A glutamate gives this site its character: a negatively charged side chain, with an aspartate close enough that one binder lysine can reach both. Around that acidic corner the surface is mostly polar, with threonines, glutamines and a lysine, and a small alanine offers a patch for greasy side chains. The target is a peptidase inhibitor family I36 protein from Amycolatopsis, and the binder is a nanobody.

Target sequence: MRKLRWSHTVVATAAISFLWIGGTAQAAACAELGPDGYQTLKLGMTTQQAKATGEIVPYRGPDPGAGINPECGFYDLTDRPGRPGGLTVLVSPKLGVSYIEGYPGVRTPQGIGIGSTEEALRTAYPDWNPAEPGGQFVPVPENPNAFYEFNAGNGEVDHLGLRSVGQECIE
Starting nanobody: DVQLQESGGGLVQAGGSLRLSCAASGSTSNIMLMGWWRQAPGKEREFVARITRGGRTKLADSVKGRFTISIDSAENTLALQMNRLKPEDTAVYYCFALDRNLYWGQGTQVTVSS

This is the structural model for those sequences.
């Protein structure tokens, strides 16, 4: 029974090991790309509303090029690790916030994010079908006005996004 | 509708402190977050700080470590404690509240003299 110390330190002493594990190693699951947005940032917000959340900063890169509508607003999530000014949020002049990209550590309510296995993705989102045009988009069950976007490479999810239906900012 | 009234602005010397308050009234039960923007002469409004109903805060990098945002949820009274003020903090400070709409106060002037 002394050989079960790992169960005491990890499982049986739930007050200490559970809180310690929950506060450190599993903190990566704290950020969620939910059915309507990311933290206080929501699809449909105007630029002014999105800025009021404090969740976005301006994009500071070169022209994004083909596939990105230059009439949309270009922003980055404030809390994305690394150098600020990447491109993770697009704001449609007609629809408001219409695209939010997840970064490593962000997960859907079903627990899928960058680094999840393709098997886990297919289990959580059985309608995901990368072999078909548009099959990378999956309806959000709780929000009929949104799709999740997943791409996978080498058996792992490498892209997570949330898009408004009918958005014109990104192909 | 939500009405917002700021108070506590004024003139202060650099290195000093001020505390701004914002009272919210009207249909306040659905407010998701409240915060402060500011507008210096000839500049666009800029984000200063906000606090969610759950107490989670964000502050602009330019004010982190100097400003603290808080709310008395029972009173729907927002506060901004501003310490170690700099002349660059001189602006009209606007309280805002966000539910499905974005509401603004009329602003309170903060002037930081050298």
């Amino acid at each position: 029974m002394r050989k079960l110390r790992w169960s005491h330190t990890v499982v049986a002493t739930a007050a200490i090991s559970f809180l310690w594990i929950g506060g450190t190693a599993q903190a990566a699951a704290c950020a969620e790309l939910g059915p309507d947005g990311y933290q206080t940032l929501k699809l449909g917000m105007t630029t002014q509303q999105a800025k009021a959340t404090g969740e976005i900063v301006p994009y500071r890169g070169p022209d994004p090029g083909a596939g990105i509508n230059p009439e949309c607003g270009f922003y980055d999530l404030t809390d994305r690790p690394g150098r600020p000014g990447g491109l993770t949020v697009l704001v449609s002049p007609k629809l408001g916030v219409s695209y939010i990209e997840g970064y490593p550590g962000v997960r859907t309510p079903q627990g899928i994010g960058i680094g999840s296995t393709e098997e886990a993705l297919r289990t959580a989102y059985p309608d995901w079908n990368p072999a078909e045009p548009g099959g990378q988009f999956v309806p959000v069950p709780e929000n009929p006005n949104a799709f999740y976007e997943f791409n996978a490479g080498n058996g792992e999810v490498d892209h997570l996004g949330l898009r408004s239906v009918g958005q014109e900012c990104i192909e | 509708d939500v009405q917002l009234q700021e108070s506590g602005g004024g003139l202060v010397q650099a290195g000093g402190s001020l505390r701004l308050s914002c009272a919210a009234s009207g249909s306040t039960s659905n407010i998701m977050l409240m915060g402060w923007w500011r507008q210096a002469p000839g500049k666009e409004r800029e984000f200063v700080a906000r606090i969610t109903r759950g107490g989670r805060t964000k502050l602009a990098d330019s004010v982190k470590g100097r400003f603290t945002i808080s709310i008395d949820s029972a009173e729907n009274t927002l506060a901004l404690q501003m310490n170690r003020l700099k002349p660059e903090d001189t602006a009209v400070y606007y309280c805002f509240a966000l539910d499905r709409n974005l509401y603004w106060g009329q602003g309170t002037q903060v002037t930081v003299s050298s």

Every structure and every outcome described here was computed, not measured at the bench, and may be mistaken. Residues are numbered sequentially along each chain as shown.

In the starting model, the acidic pair was the target's E55 and D79. The binder's K58, in CDR2, formed salt bridges with both, and its neighbor R50 formed one with E55 while also hydrogen-bonding to the backbone of T53. The greasy contacts came from M32 and L33 in CDR1, which lay against T40, with L33 also reaching T53; from the framework residues W37 and F47, which covered A52 and its surroundings; and from F96, L98 and L102 in CDR3, which met A52, Q48 and Q49. R56 hydrogen-bonded to Q39, and the backbone of R100 hydrogen-bonded to Q49. Each candidate below was built on the best design so far, and a swap was kept only when the predicted affinity rose.

The first candidate carried T52D, in CDR2. The old threonine made only a light contact with the target's T40. Predicted affinity fell, so the swap was dropped. The model gave no reliable placement for D52, so there are no new contacts to read. One plausible reason is charge: the swap added a negative side chain to a loop that faces the target's acidic E55 and D79.

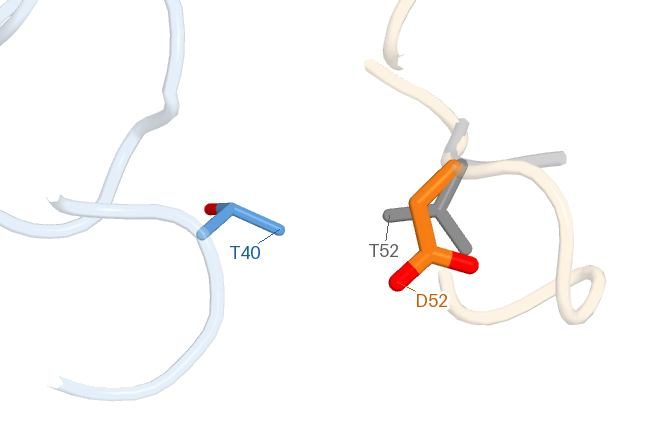
Close-up of T52D, with the variant laid onto the earlier design's pose: the old side chain is gray, the new one orange and the target's T40 blue. In every panel, a dashed line is a polar contact in that particular model; the text counts only contacts that most of the models share.

Next came R50A, also in CDR2. R50 was one of the busiest residues in the interface, with its salt bridge to E55, its hydrogen bond to the backbone of T53 and its packing against T53. Predicted affinity fell, and R50 stayed. The model could not place the variant with confidence. Alanine is small and uncharged, so it could not have replaced the salt bridge, which probably accounts for at least part of the loss.

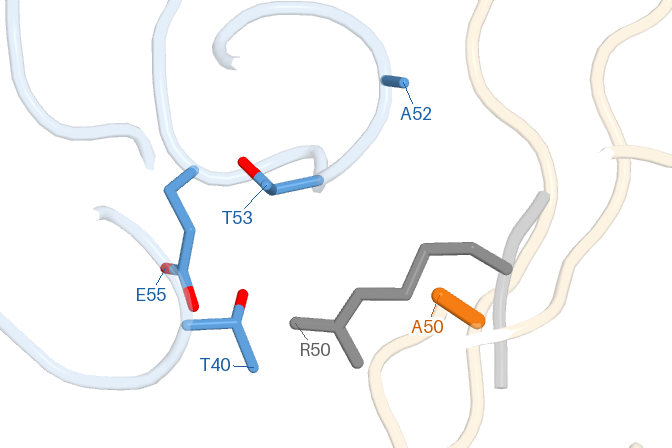
Close-up of R50A with the target's T40, A52, T53 and E55.

The third candidate tested L33T in CDR1. L33 rested against T40 and T53, giving the binder a greasy contact in the middle of polar neighbors. Predicted affinity fell steeply, and the leucine was retained. Again no trustworthy pose emerged. Threonine is smaller and more polar than leucine, so the likely cost was lost hydrophobic contact.

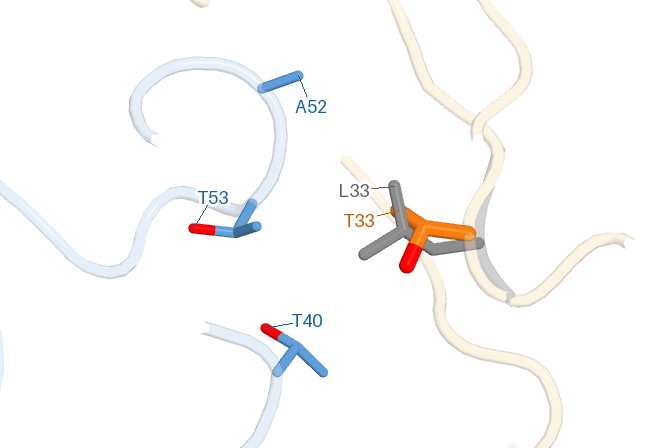
Close-up of L33T, with the variant laid onto the earlier design's pose, showing the target's T40, A52 and T53.

The following candidate returned to position 50 with R50K, which kept the positive charge but changed the group that carries it. The contacts at stake were the same: the salt bridge to E55, and the hydrogen bond and packing at T53. Predicted affinity fell steeply, and R50 stayed once more. The binding pose was too uncertain to show what K50 did. With the alanine result, this suggests that positive charge alone was not enough here, though nothing in the contacts explains why lysine fared worse than alanine.

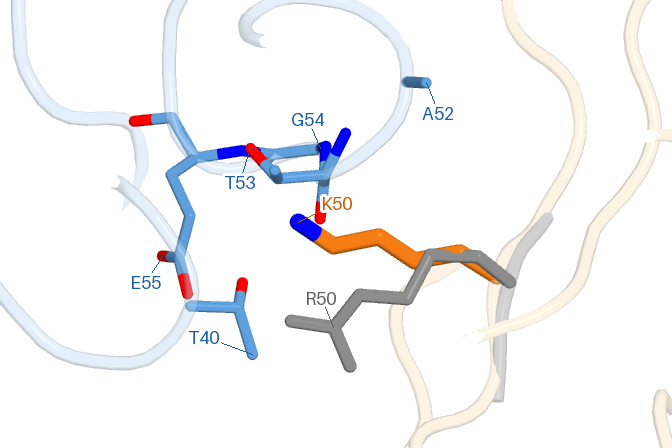
Close-up of R50K, with the variant laid onto the earlier design's pose, showing the target's T40, A52, T53, G54 and E55.

R53S came next, a little further along CDR2. The old R53 had no lasting contact with the target. Predicted affinity rose, and S53 was carried forward into the best design so far. The binder shifted in its modelled pose, and S53 now sat against the target's W6. A small side chain may simply have fitted more closely beside that large aromatic ring than a long, charged one.

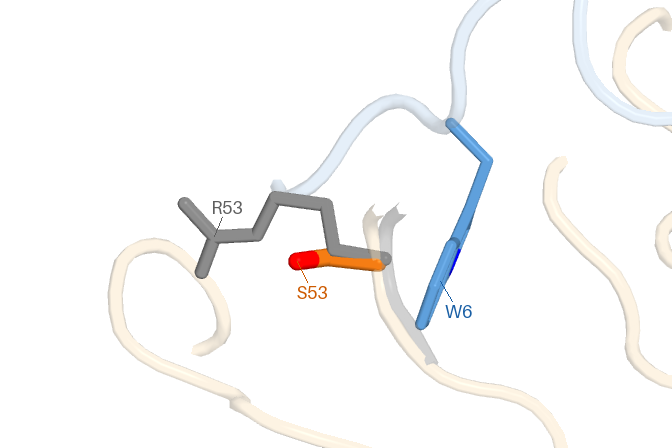
Close-up of R53S, with the old binder laid onto the new pose, showing the target's W6.

The neighboring position was then changed by G54D. G54 of the binder had no steady partner on the target. Predicted affinity rose again, and D54 was carried forward alongside S53. The new aspartate only brushed the target's V10, too little contact to explain the gain. A possible contribution is charge, since the same stretch of the target carries the basic residues R2, K3 and R5, but no salt bridge was seen.

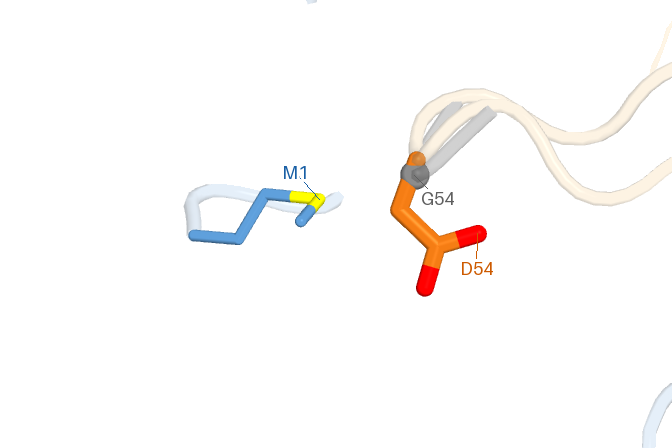
Close-up of G54D with the target's M1.

The next candidate combined M32R + S53R + D54G + N101G. Since the pose had shifted, M32 touched T40 and M45 only lightly; S53 lay against W6, D54 brushed V10, and N101 in CDR3 grazed Q49. Predicted affinity fell steeply, and none of the four was kept. In another shifted pose, R32 had slight contacts with K42 and M45, while R53 and G54 had no steady ones; G101 still grazed Q49. R32 and the target's K42 are both positively charged, which may have hurt, but the candidate also reversed S53 and D54, so the loss cannot be pinned on one swap.

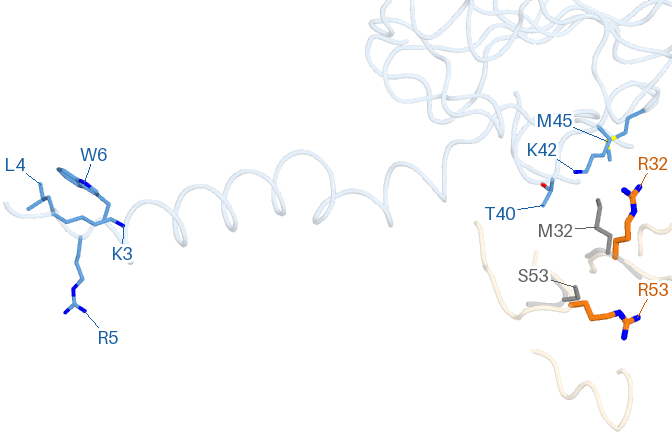
Close-up of S53R and M32R with the target's K3, L4, R5, W6, T40, K42 and M45.

G26E followed, at the start of CDR1, where the glycine had no steady contact with the target. Predicted affinity hardly moved, so the best design so far kept G26. The new E26 did settle against the target's R2, a pairing of opposite charges that looks favorable on paper. Perhaps that contact was too exposed to add much.

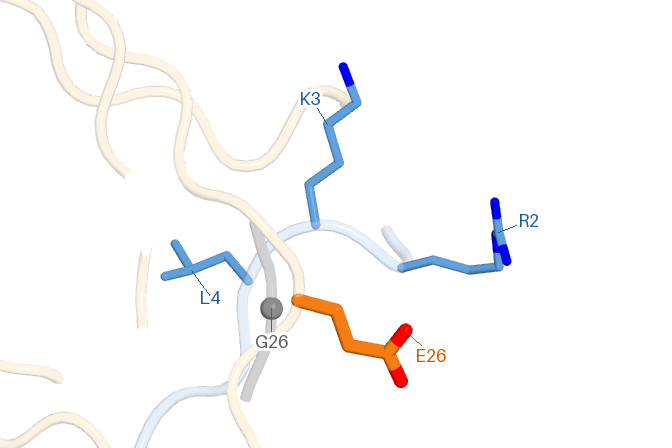
Close-up of G26E, with the old binder laid onto the new pose, showing the target's R2, K3 and L4.

A heavier change to CDR2 came with S53W + D54W + G55Y + K58N. S53 lay against W6, D54 and G55 each brushed V10, and K58 held its salt bridges to E55 and D79 while packing against the target's G54. Predicted affinity fell steeply, and the best design so far was unchanged. The model found no dependable way to dock this variant. Asparagine carries no charge, so N58 could not have kept the salt bridges; the three bulky aromatics may also have mattered, and the result does not separate them.

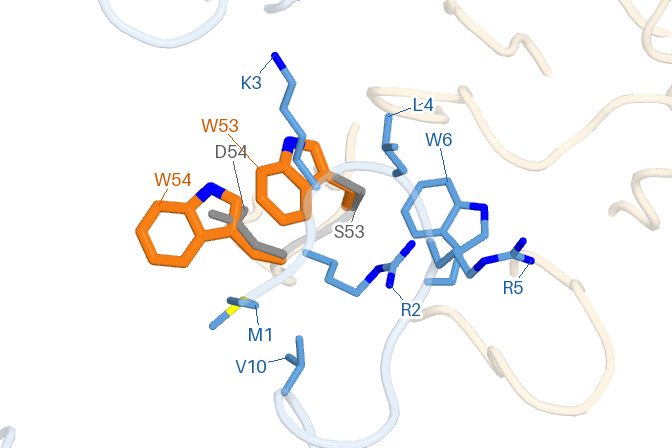
Close-up of D54W and S53W, with the variant laid onto the earlier design's pose, showing the target's M1, R2, K3, L4, R5, W6 and V10.

In CDR3, the next candidate made the swap L102M. L102 was resting on the target's Q48. Predicted affinity stayed about level, and L102 remained. M102 reached Q48, Q49 and A52, and elsewhere R50 gained a hydrogen bond to T40 while the binder's W104 moved against Q48. These extra contacts brought no predicted benefit. Leucine and methionine are both hydrophobic and similar in size, which may be why the two were nearly interchangeable.

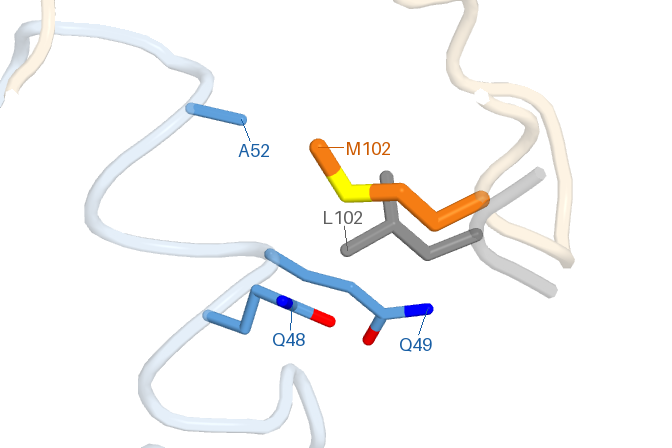
Close-up of L102M with the target's Q48, Q49 and A52.

Another combination was I31M + I51V + S53I + D54W, spanning CDR1 and CDR2. I31 and S53 both lay against W6, I51 touched it lightly, and D54 brushed V10. Predicted affinity fell steeply, and all four swaps were discarded. No credible pose was available to show the new contacts. The first two swaps were conservative, whereas the other two replaced a polar and a charged residue with greasy ones, so those are the likelier culprits, though they were not tested apart here.

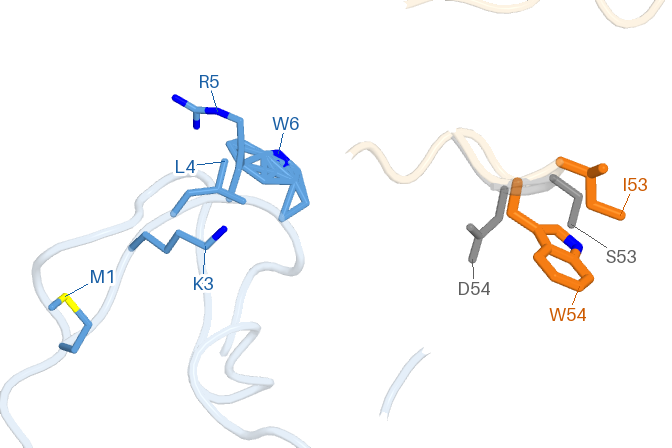
Close-up of S53I and D54W with the target's M1, K3, L4, R5 and W6.

N30E was a single swap in CDR1, at a residue with no steady contact with the target. Predicted affinity was essentially unchanged, and N30 stayed. E30 found no steady partner either, which fits a side chain that lies outside the working interface.

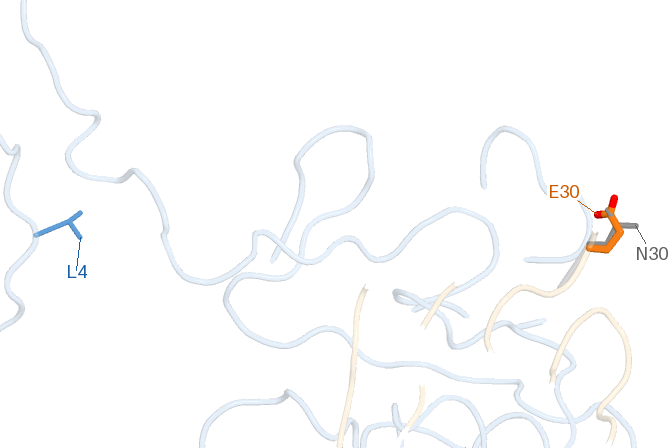
Close-up of N30E with the target's L4.

The next candidate brought together G26E + N30G + M32Y + F96T. G26 and N30 had no steady contacts, M32 touched T40 and M45 lightly, and F96 in CDR3 packed against A52. Predicted affinity rose, and all four were carried forward. In the shifted pose, Y32 hydrogen-bonded to the backbone of T40 and lay against T40, K42 and M45. R50 also gained a hydrogen bond to T40, while L33 gave up its contact there but kept T53. E26, G30 and T96 had no steady contacts. Tyrosine, both aromatic and able to hydrogen-bond, is the likeliest source of the gain, but the four swaps arrived together and none can be given the credit outright.

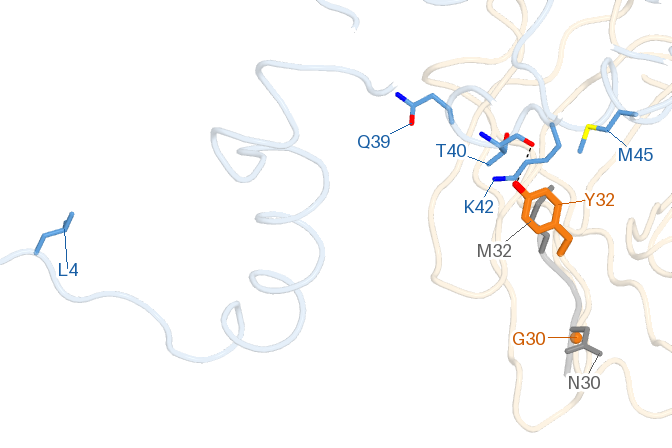
Close-up of M32Y and N30G with the target's L4, Q39, T40, K42 and M45.

Y32R then tested that position by itself, putting at risk the hydrogen bond to T40 and the packing against T40, K42 and M45. Predicted affinity fell steeply, and Y32 was retained. The pose shifted, and R32 kept only slight contacts with K42 and M45. The lost tyrosine contacts, and a positive charge placed near the target's K42, both offer reasonable explanations.

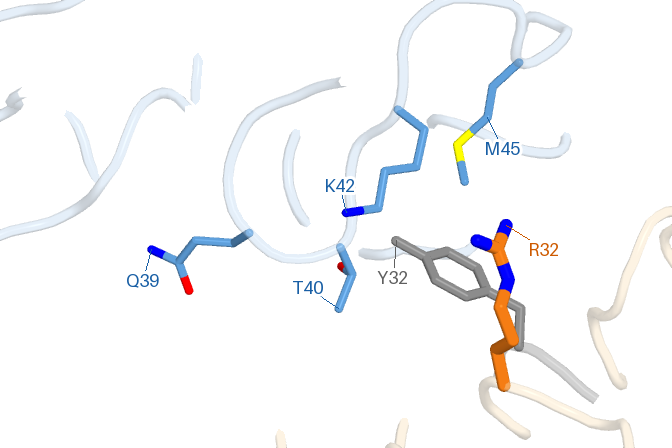
Close-up of Y32R with the target's Q39, T40, K42 and M45.

The candidate after that joined L33P + G55R + R56T + L98F. L33 packed against T53, L98 against Q49, R56 only brushed T40, and G55 had no steady contact. Predicted affinity fell steeply, and none of the swaps was kept. The model offered no firm pose. Losing L33 probably contributed, since the threonine swap there had also been costly, but the other three changes cannot be ruled out.

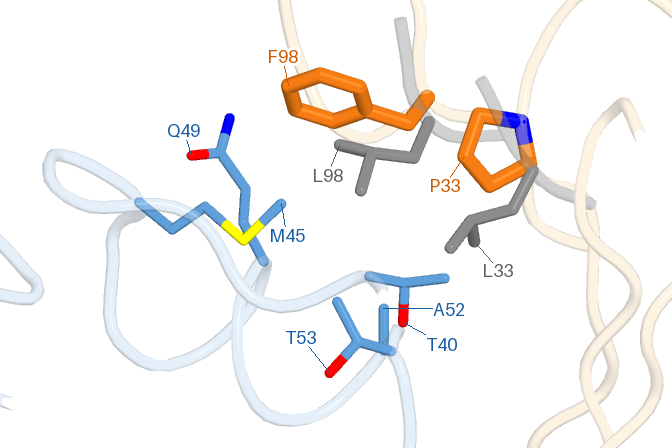
Close-up of L98F and L33P, with the variant laid onto the earlier design's pose, showing the target's T40, M45, Q49, A52 and T53.

D54L changed one residue of CDR2. In the current pose, D54 had no steady contact with the target. Predicted affinity nevertheless fell steeply, and D54 stayed. The binder shifted, and L54 merely grazed the target's T9. The contacts do not account for so large a drop; losing the negative charge near a basic stretch of the target is one possible reason.

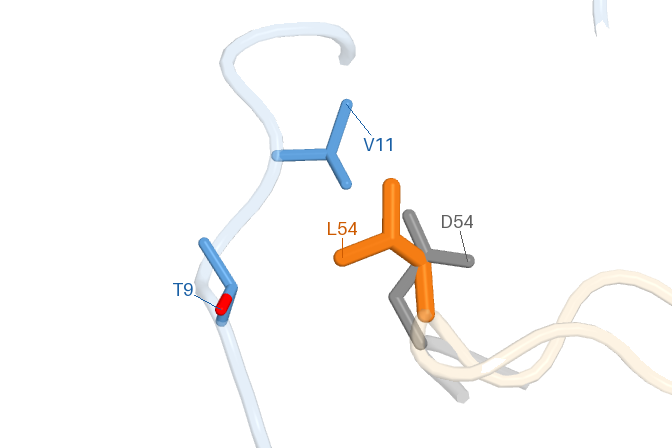
Close-up of D54L, with the old binder laid onto the new pose, showing the target's T9 and V11.

The best design overall was therefore the one that introduced Y32. It differed from the starting nanobody by G26E, N30G, M32Y, R53S, G54D and F96T, and its predicted affinity was far higher.

Best design: DVQLQESGGGLVQAGGSLRLSCAASESTSGIYLMGWWRQAPGKEREFVARITSDGRTKLADSVKGRFTISIDSAENTLALQMNRLKPEDTAVYYCTALDRNLYWGQGTQVTVSS

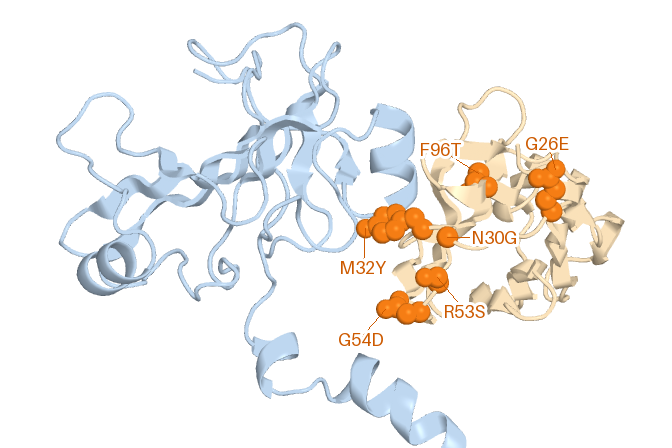
The whole final complex, with the target in pale blue, the binder in pale orange and the side chains that differ from the start as orange spheres.

What this target wants, as far as the predictions go, is a binder with positive charge at its acidic corner. R50 met E55, T53 and T40, and neither alanine nor lysine could stand in for it. K58 bridged E55 and D79, and the one candidate without it did badly, though three other swaps came with it. Position 33 favored a leucine against T53. Position 32 favored a tyrosine, which could both hydrogen-bond and pack around T40, K42 and M45; arginine did badly there, alone and in combination.

In CDR3, position 102 accepted either leucine or methionine beside Q48, so a medium-sized hydrophobic side chain seemed to be enough. L98 against Q49, and the framework residues W37 and F47 around A52, completed the greasy contacts; L98 was changed only in a combination, and the framework pair never was, so their importance is inferred from contacts alone. F96 proved dispensable at least in the company of Y32.

At position 53 the predictions favored a small serine over arginine, and at 54 an aspartate over glycine or leucine. Bulky replacements at both appeared only in combinations that failed, which is a caution and not proof. The predictions also advise against a negative charge at position 52, and against expecting much from positions 26 and 30, where single swaps changed almost nothing.